Side-chain replacements in a minibinder against a DUF6884 domain-containing protein

The target was a DUF6884 domain-containing protein from Alphaproteobacteria.

Target sequence: MRRISLVMCSRSKRPARSAARDLYNSPRYLRDRAAAEATRDDWLILSGKYGLVDPDCVIEPYDFDLNAASPLAKFFLRVRIGTQLLRLVGLTSPLRVELYAEGAYRVCSIAALYWLGFRLYPTQGKSGASATLIRAKIVRGE

Starting binder sequence: DLLAELRRYAAIARELARRFPPGSPYAQRLRDIEMFLLVQYPYMRSGASAELRREIAADLANVREATRQFREYLRRQQ

Predicted complex (target, then binder):
Amino acid sequence: MRRISLVMCSRSKRPARSAARDLYNSPRYLRDRAAAEATRDDWLILSGKYGLVDPDCVIEPYDFDLNAASPLAKFFLRVRIGTQLLRLVGLTSPLRVELYAEGAYRVCSIAALYWLGFRLYPTQGKSGASATLIRAKIVRGE
Amino acid sequence: DLLAELRRYAAIARELARRFPPGSPYAQRLRDIEMFLLVQYPYMRSGASAELRREIAADLANVREATRQFREYLRRQQ
Repeated sequence: MRRISLVMCSRSKRPARSAARDLYNSPRYLRDRAAAEATRDDWLILSGKYGLVDPDCVIEPYDFDLNAASPLAKFFLRVRIGTQLLRLVGLTSPLRVELYAEGAYRVCSIAALYWLGFRLYPTQGKSGASATLIRAKIVRGE
Repeated sequence: DLLAELRRYAAIARELARRFPPGSPYAQRLRDIEMFLLVQYPYMRSGASAELRREIAADLANVREATRQFREYLRRQQ
């Protein structure tokens, strides 16, 4: 089964334009990035500004507080994440997502994943992820 | 009824998106909303559970509010 890790960004950032993986610098982010990279699976960064970001994408530092965002802004982020995932992985393939996220990022991401047919799977923290979501089988409505 | 509302608001989002420059954040959000609504269709046709129907209805309420705000924004540009 294909695996993808989603890693929450941090508010603290380097002060210069950087590849996204190097832009965020909180101790929590760096630990989660290291865990995701150790899997050797694909991984993406969860940004409140951009939704899902390729770790190699070069972006400017920015300031955004998702916890302070309005409910509608959180809905827009949820939809953005969901549509980005839809374009990357479709509706039908079995997939495992390891989610490294807390707070509003966790809520928005889980909602987007549920929308795509993922469901929470019990985790014991063995992978270091804060949640595991699985889409075991989704057959096109034929 | 819920299926009809999904179709209706997907069309509204598509039409509203055309009123913005193609690369604008507003056009992107509206196209994302359209795709989000259209994806619900297979679940509804396959016999959505009461729980899923409640989730879709709540999502549709957010879509209604979003489209209201985008229309108001466009009105102010006139």

All structures and effects on binding were predicted by computation, and none was measured experimentally.

1. Replacing V with L at binder position 63 gave a design that ranked worse than the starting sequence, which remained the template. Either residue packed from helix 3 against target F75, but with leucine, binder F36 lost F75 and binder D32 lost its bonds to target T83 and R87. The larger side chain may have disturbed the fit, despite new packing on target L86 and L91.

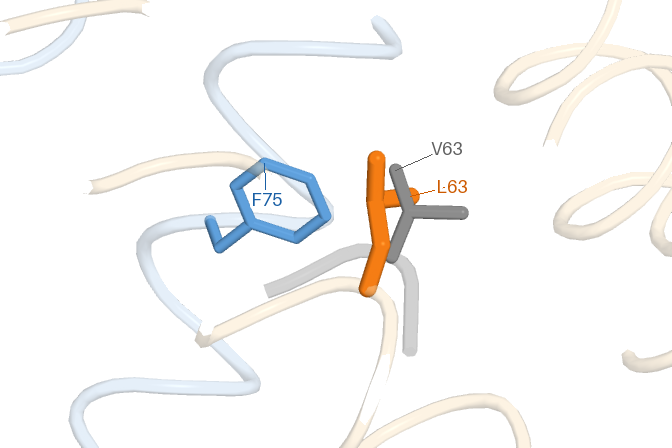
V to L at position 63, with the old side chain in gray, the new one in orange and target F75 in blue. These views use one predicted model apiece and draw its polar contacts as dashes; the text follows the consensus of the predictions, so the two can differ.

2. With M to L at position 35, the binder was predicted to bind better and became the template. This helix 2 site still rested on target T83 and L86, and binder V39 now reached L86 too. The less flexible leucine plausibly fitted this patch more snugly.

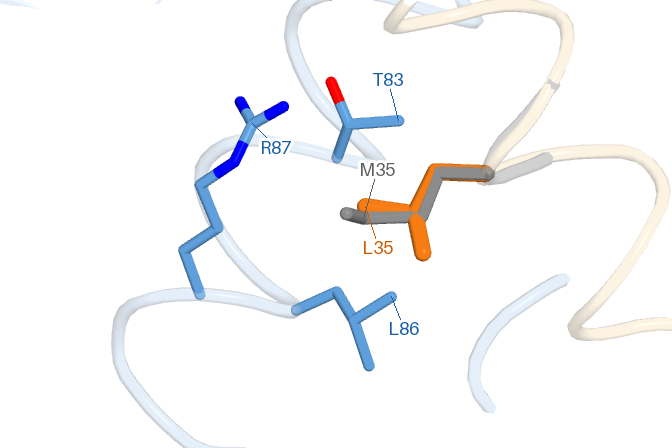
M to L at position 35, with target T83, L86 and R87.

3. The replacement Y to R at position 43 ranked better and was carried forward. Tyrosine had hydrogen-bonded from helix 2 to the backbone of target W115 and G117. Arginine kept only the W115 bond, and binder V39 lost target L86, so the contacts did not explain the gain.

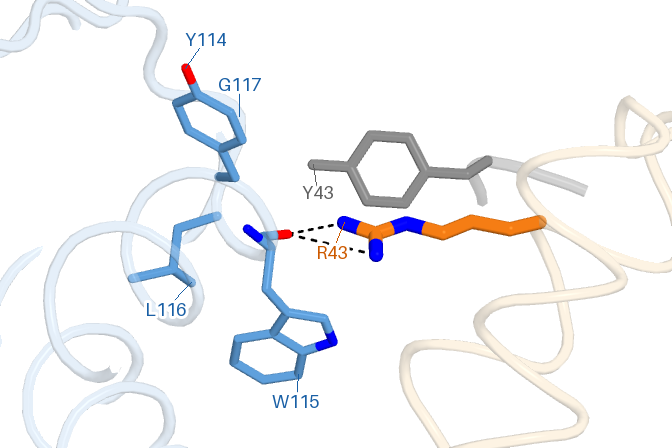
Y to R at position 43, beside target Y114, W115, L116 and G117.

4. N to F at position 62 was predicted to destabilize the complex greatly and was discarded. The asparagine in helix 3 had touched target F75, whereas the ring also reached P71 and L72. Wider contact was thus no guarantee of improvement, perhaps because the site accommodated bulk poorly.

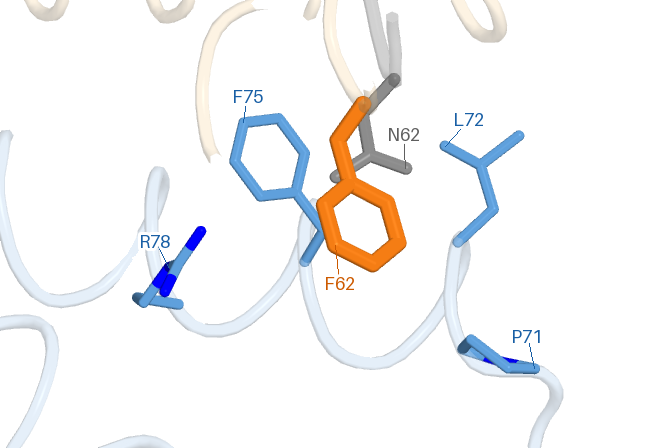
N to F at position 62, with target P71, L72, F75 and R78.

5. The design with V to M at position 63 was far inferior by the score, and the template stood. Valine had lain against target F75, but with methionine the binder could not be placed reliably. Together with design 1, this suggested room for only a compact side chain.

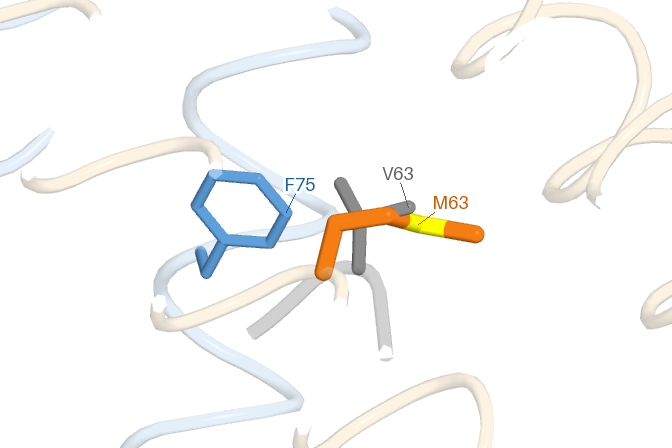
V to M at position 63, shown with target F75.

6. F to H at position 36, P to R at position 42 and A to G at position 50 together ranked better, and all entered the template. In helix 2, histidine gave up the contact with target F75, kept V79 and W115, and added hydrogen bonding to W115, on which binder Q40 now also packed. Binder R42 only grazed target L91, where proline had made no lasting contact, and position 50 in helix 3 had no steady partner before or after. No single replacement could be credited.

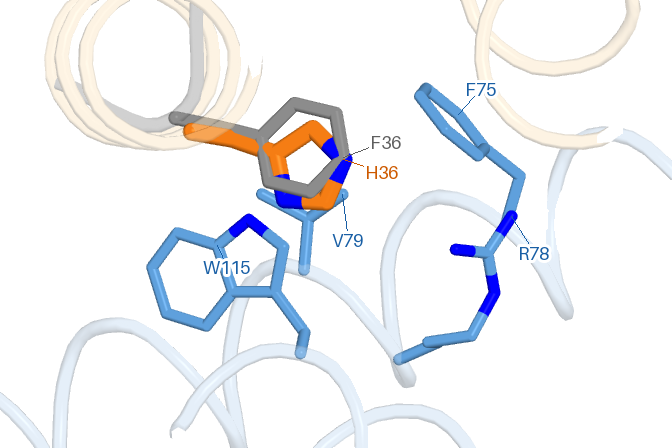
F to H at position 36, among target F75, R78, V79 and W115.

7. Combining R to E at position 29, I to K at position 33 and R to E at position 43 gave a design predicted to bind far worse, which was dropped. In the template, binder R29 lay on target F76, binder I33 brushed F76 and V79, and binder R43 now sat near the like charge of target R119. The variant had no dependable placement, so the loss could not be traced to one replacement.

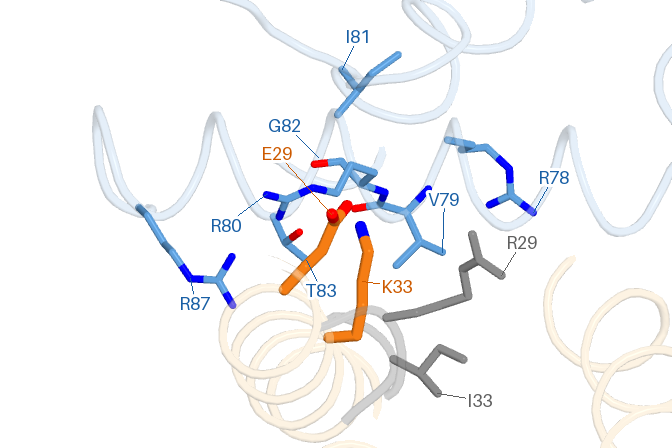
I to K at position 33 and R to E at position 29, with the variant laid onto the earlier pose near target R78 to T83 and R87.

8. Reverting H to F at position 36 left the ranking about level, and histidine was retained. Phenylalanine regained target F75 and kept V79 and W115, but lost the hydrogen bonding to W115. The rings appeared interchangeable, which argued against histidine alone explaining the gain in design 6.

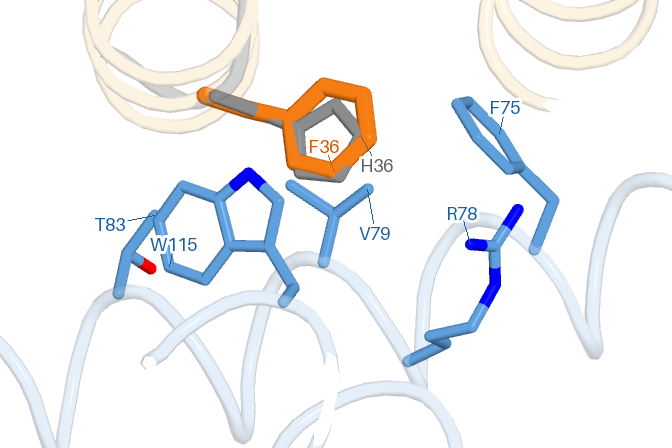
H to F at position 36, with target F75, R78, V79, T83 and W115.

9. R to A at position 45 was roughly neutral by the score and was not adopted. Neither side chain at this helix 2 site engaged the target steadily, which probably accounted for the tolerance.

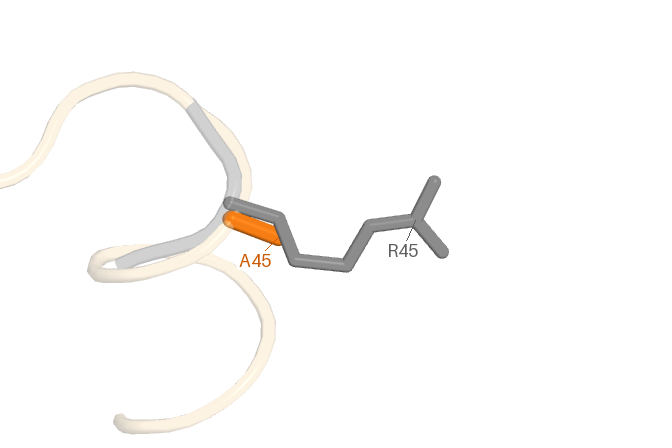
R to A at position 45, with no target residue near enough to be drawn.

10. With R to H at position 29, predicted binding was about the same, and the template was unchanged. Both residues packed from helix 2 on target F76, suggesting that this contact did not require arginine. Nearby, packing against target R80 passed from binder Q28 to D32.

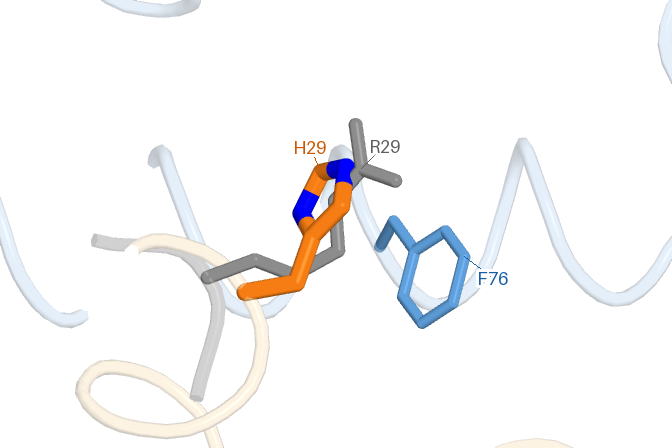
R to H at position 29, beside target F76.

11. D to L at position 32 ranked far worse and was rejected. The aspartate in helix 2 had formed salt bridges with target R80 and R87, and had hydrogen-bonded to and packed on T83. Leucine, incapable of those polar bonds, lay against target F75, V79 and W115 in a different binding arrangement. The acid therefore seemed to hold the binder in register.

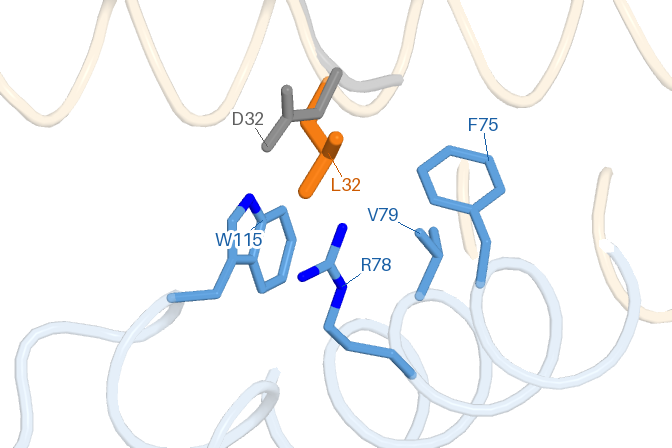
D to L at position 32, with the old binder laid onto the new pose by target F75, R78, V79 and W115.

12. H to G at position 36 was predicted to destabilize the complex severely, so histidine stayed. Packing on target V79 and W115 and hydrogen bonding to W115 gave way to glancing contact with T83 and W115, and binder N62 lost target L72. Removing the ring probably left a gap, and glycine may also have weakened the helix.

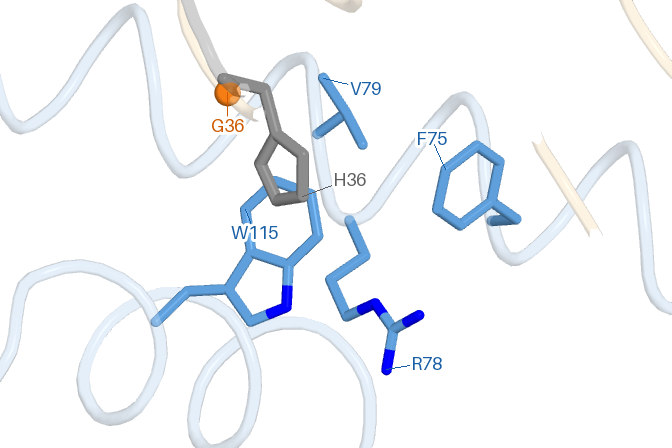
H to G at position 36, with target F75, R78, V79 and W115.

13. The design carrying D to W at position 32 was far inferior by the score and was set aside. Tryptophan packed on target R80 and T83 without the salt bridges or hydrogen bond, and binder Q28 no longer packed on R80. Covering the same surface apparently could not substitute for complementary charge.

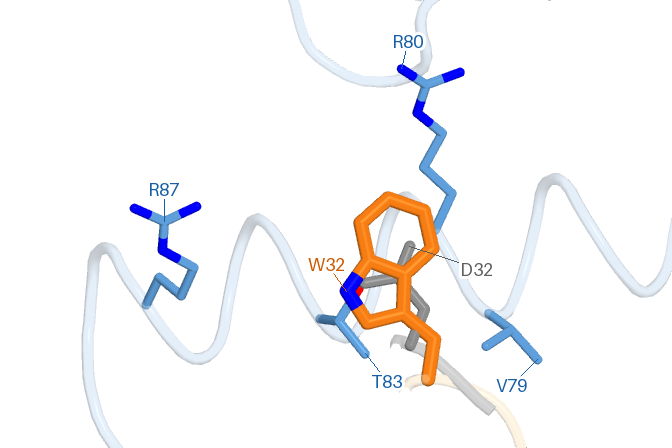
D to W at position 32, with target V79, R80, T83 and R87.

14. H to E at position 36 ranked far worse and was not kept. Unlike histidine on target V79 and W115, glutamate found no stable partner, and the binder shifted. Its I33 gained target F75, but its V39 lost W115 and its D32 lost the bonds to T83 and R87. A carboxylate was presumably ill suited to this largely nonpolar patch.

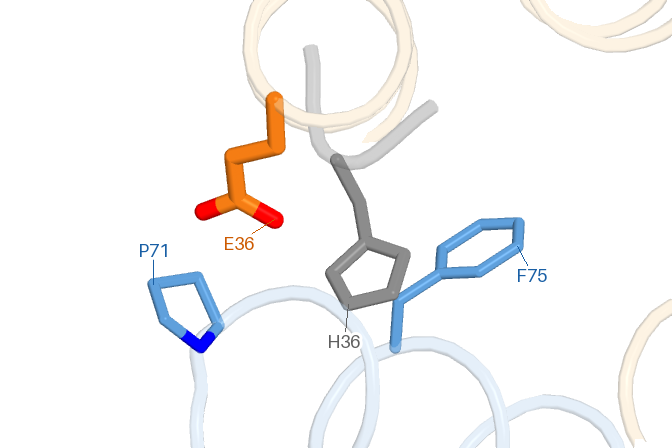
H to E at position 36, with the old binder laid onto the new pose near target P71 and F75.

15. With D to F at position 32, the binder was predicted to bind far worse, and aspartate was retained. The binder moved, the ring only skimmed target R78, V79 and T83, and binder Q28 lost its packing on R80. As with leucine and tryptophan, losing the polar bonds to target R80, T83 and R87 was the likely cause.

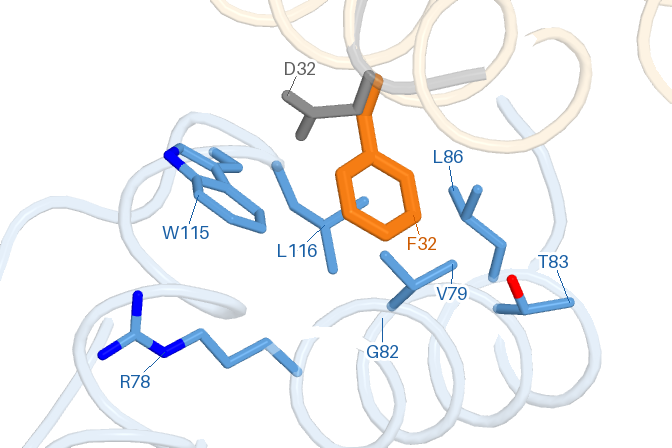
D to F at position 32, with the old binder laid onto the new pose by target residues including R78, V79, T83 and W115.

16. L to M at position 35, R to F at position 43 and D to M at position 59 were jointly inferior by the score, and none was adopted. Binder M35 kept target L86 but lost T83, and binder F43, free of the like-charge pairing with R119, lightly touched L91 and W115. In helix 3, M59 kept target F75 but lacked the salt bridge to R78. Binder D32 also lost its bonds to T83 and R87, although new packing arose on target L72, F75 and V79. Design 2 suggested a cost for M35, but the contributions were not separated here.

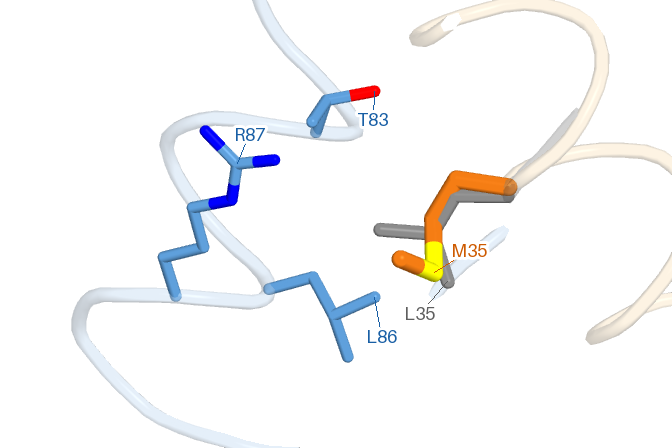
L to M at position 35, with target T83, L86 and R87.

17. Q to D at position 28, Q to V at position 40 and N to I at position 62 together ranked far worse, leaving the template in place. Binder Q28 had hydrogen-bonded to and packed on target R80, which the shorter aspartate scarcely reached despite its opposite charge. Binder V40 lost target W115, and binder I62 kept F75 but lost L72. Binder H36 also lost its backbone hydrogen bond to W115 and binder D59 its packing on F75, while binder R43 gained a bond to the backbone of target Y114. Any of the replacements could have contributed.

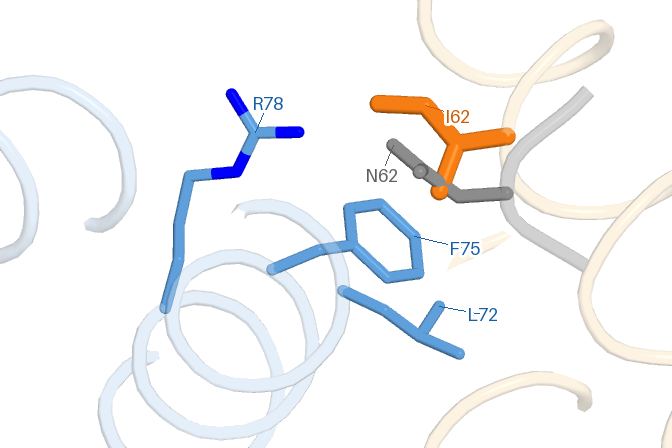
N to I at position 62, with target L72, F75 and R78.

18. D to Y at position 59 was predicted to destabilize the complex greatly and was discarded. Tyrosine kept target F75 and added V79 but forfeited the salt bridge to R78. Binder H36 made new contacts with target V79, G82 and T83, while binder D32 lost its bonds to T83 and R87 and binder L35 lost T83. The missing charge, the added bulk or both may have unsettled the interface.

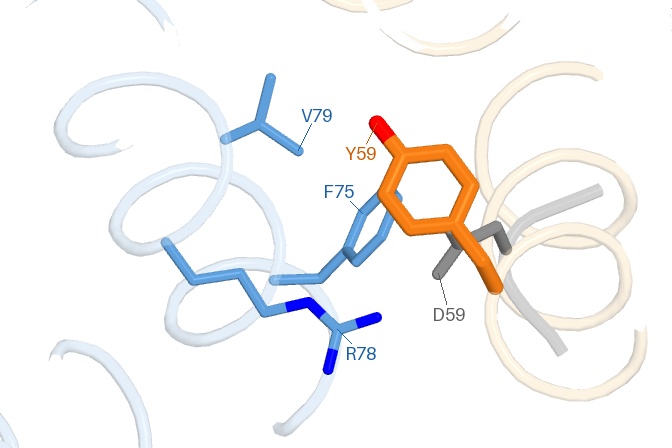
D to Y at position 59, with target F75, R78 and V79.

The best design overall was design 6, which ranked far better than the start and had a confidently predicted interface. It carried M to L at position 35, F to H at position 36, P to R at position 42, Y to R at position 43 and A to G at position 50.

Final binder sequence: DLLAELRRYAAIARELARRFPPGSPYAQRLRDIELHLLVQYRRMRSGASGELRREIAADLANVREATRQFREYLRRQQ

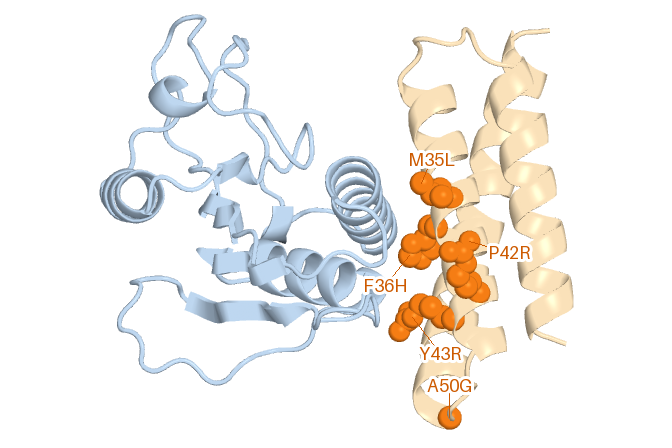
The final complex, with the target in pale blue, the binder in pale orange and side chains that differ from the start as orange spheres.

The predictions favored a binder whose helices 2 and 3 covered the target's nonpolar helical surface and paired acids with the adjacent arginines. Binder D32 met target R80, T83 and R87, supported by binder Q28 on R80, and binder D59 met R78. Position 36 called for a ring, H or F, against target V79 and W115, with binder V39 and Q40 also on W115. Leucine was preferred at position 35, against target T83 and L86, and the compact N62 and V63 against target F75. Arginine outranked tyrosine at position 43 for unclear reasons, while H at position 29 and A at position 45 were tolerated. The predictions disfavored hydrophobic residues in place of the acids at positions 32 and 59, glycine or glutamate at position 36, and larger side chains at positions 62 and 63, even where these touched more of the target.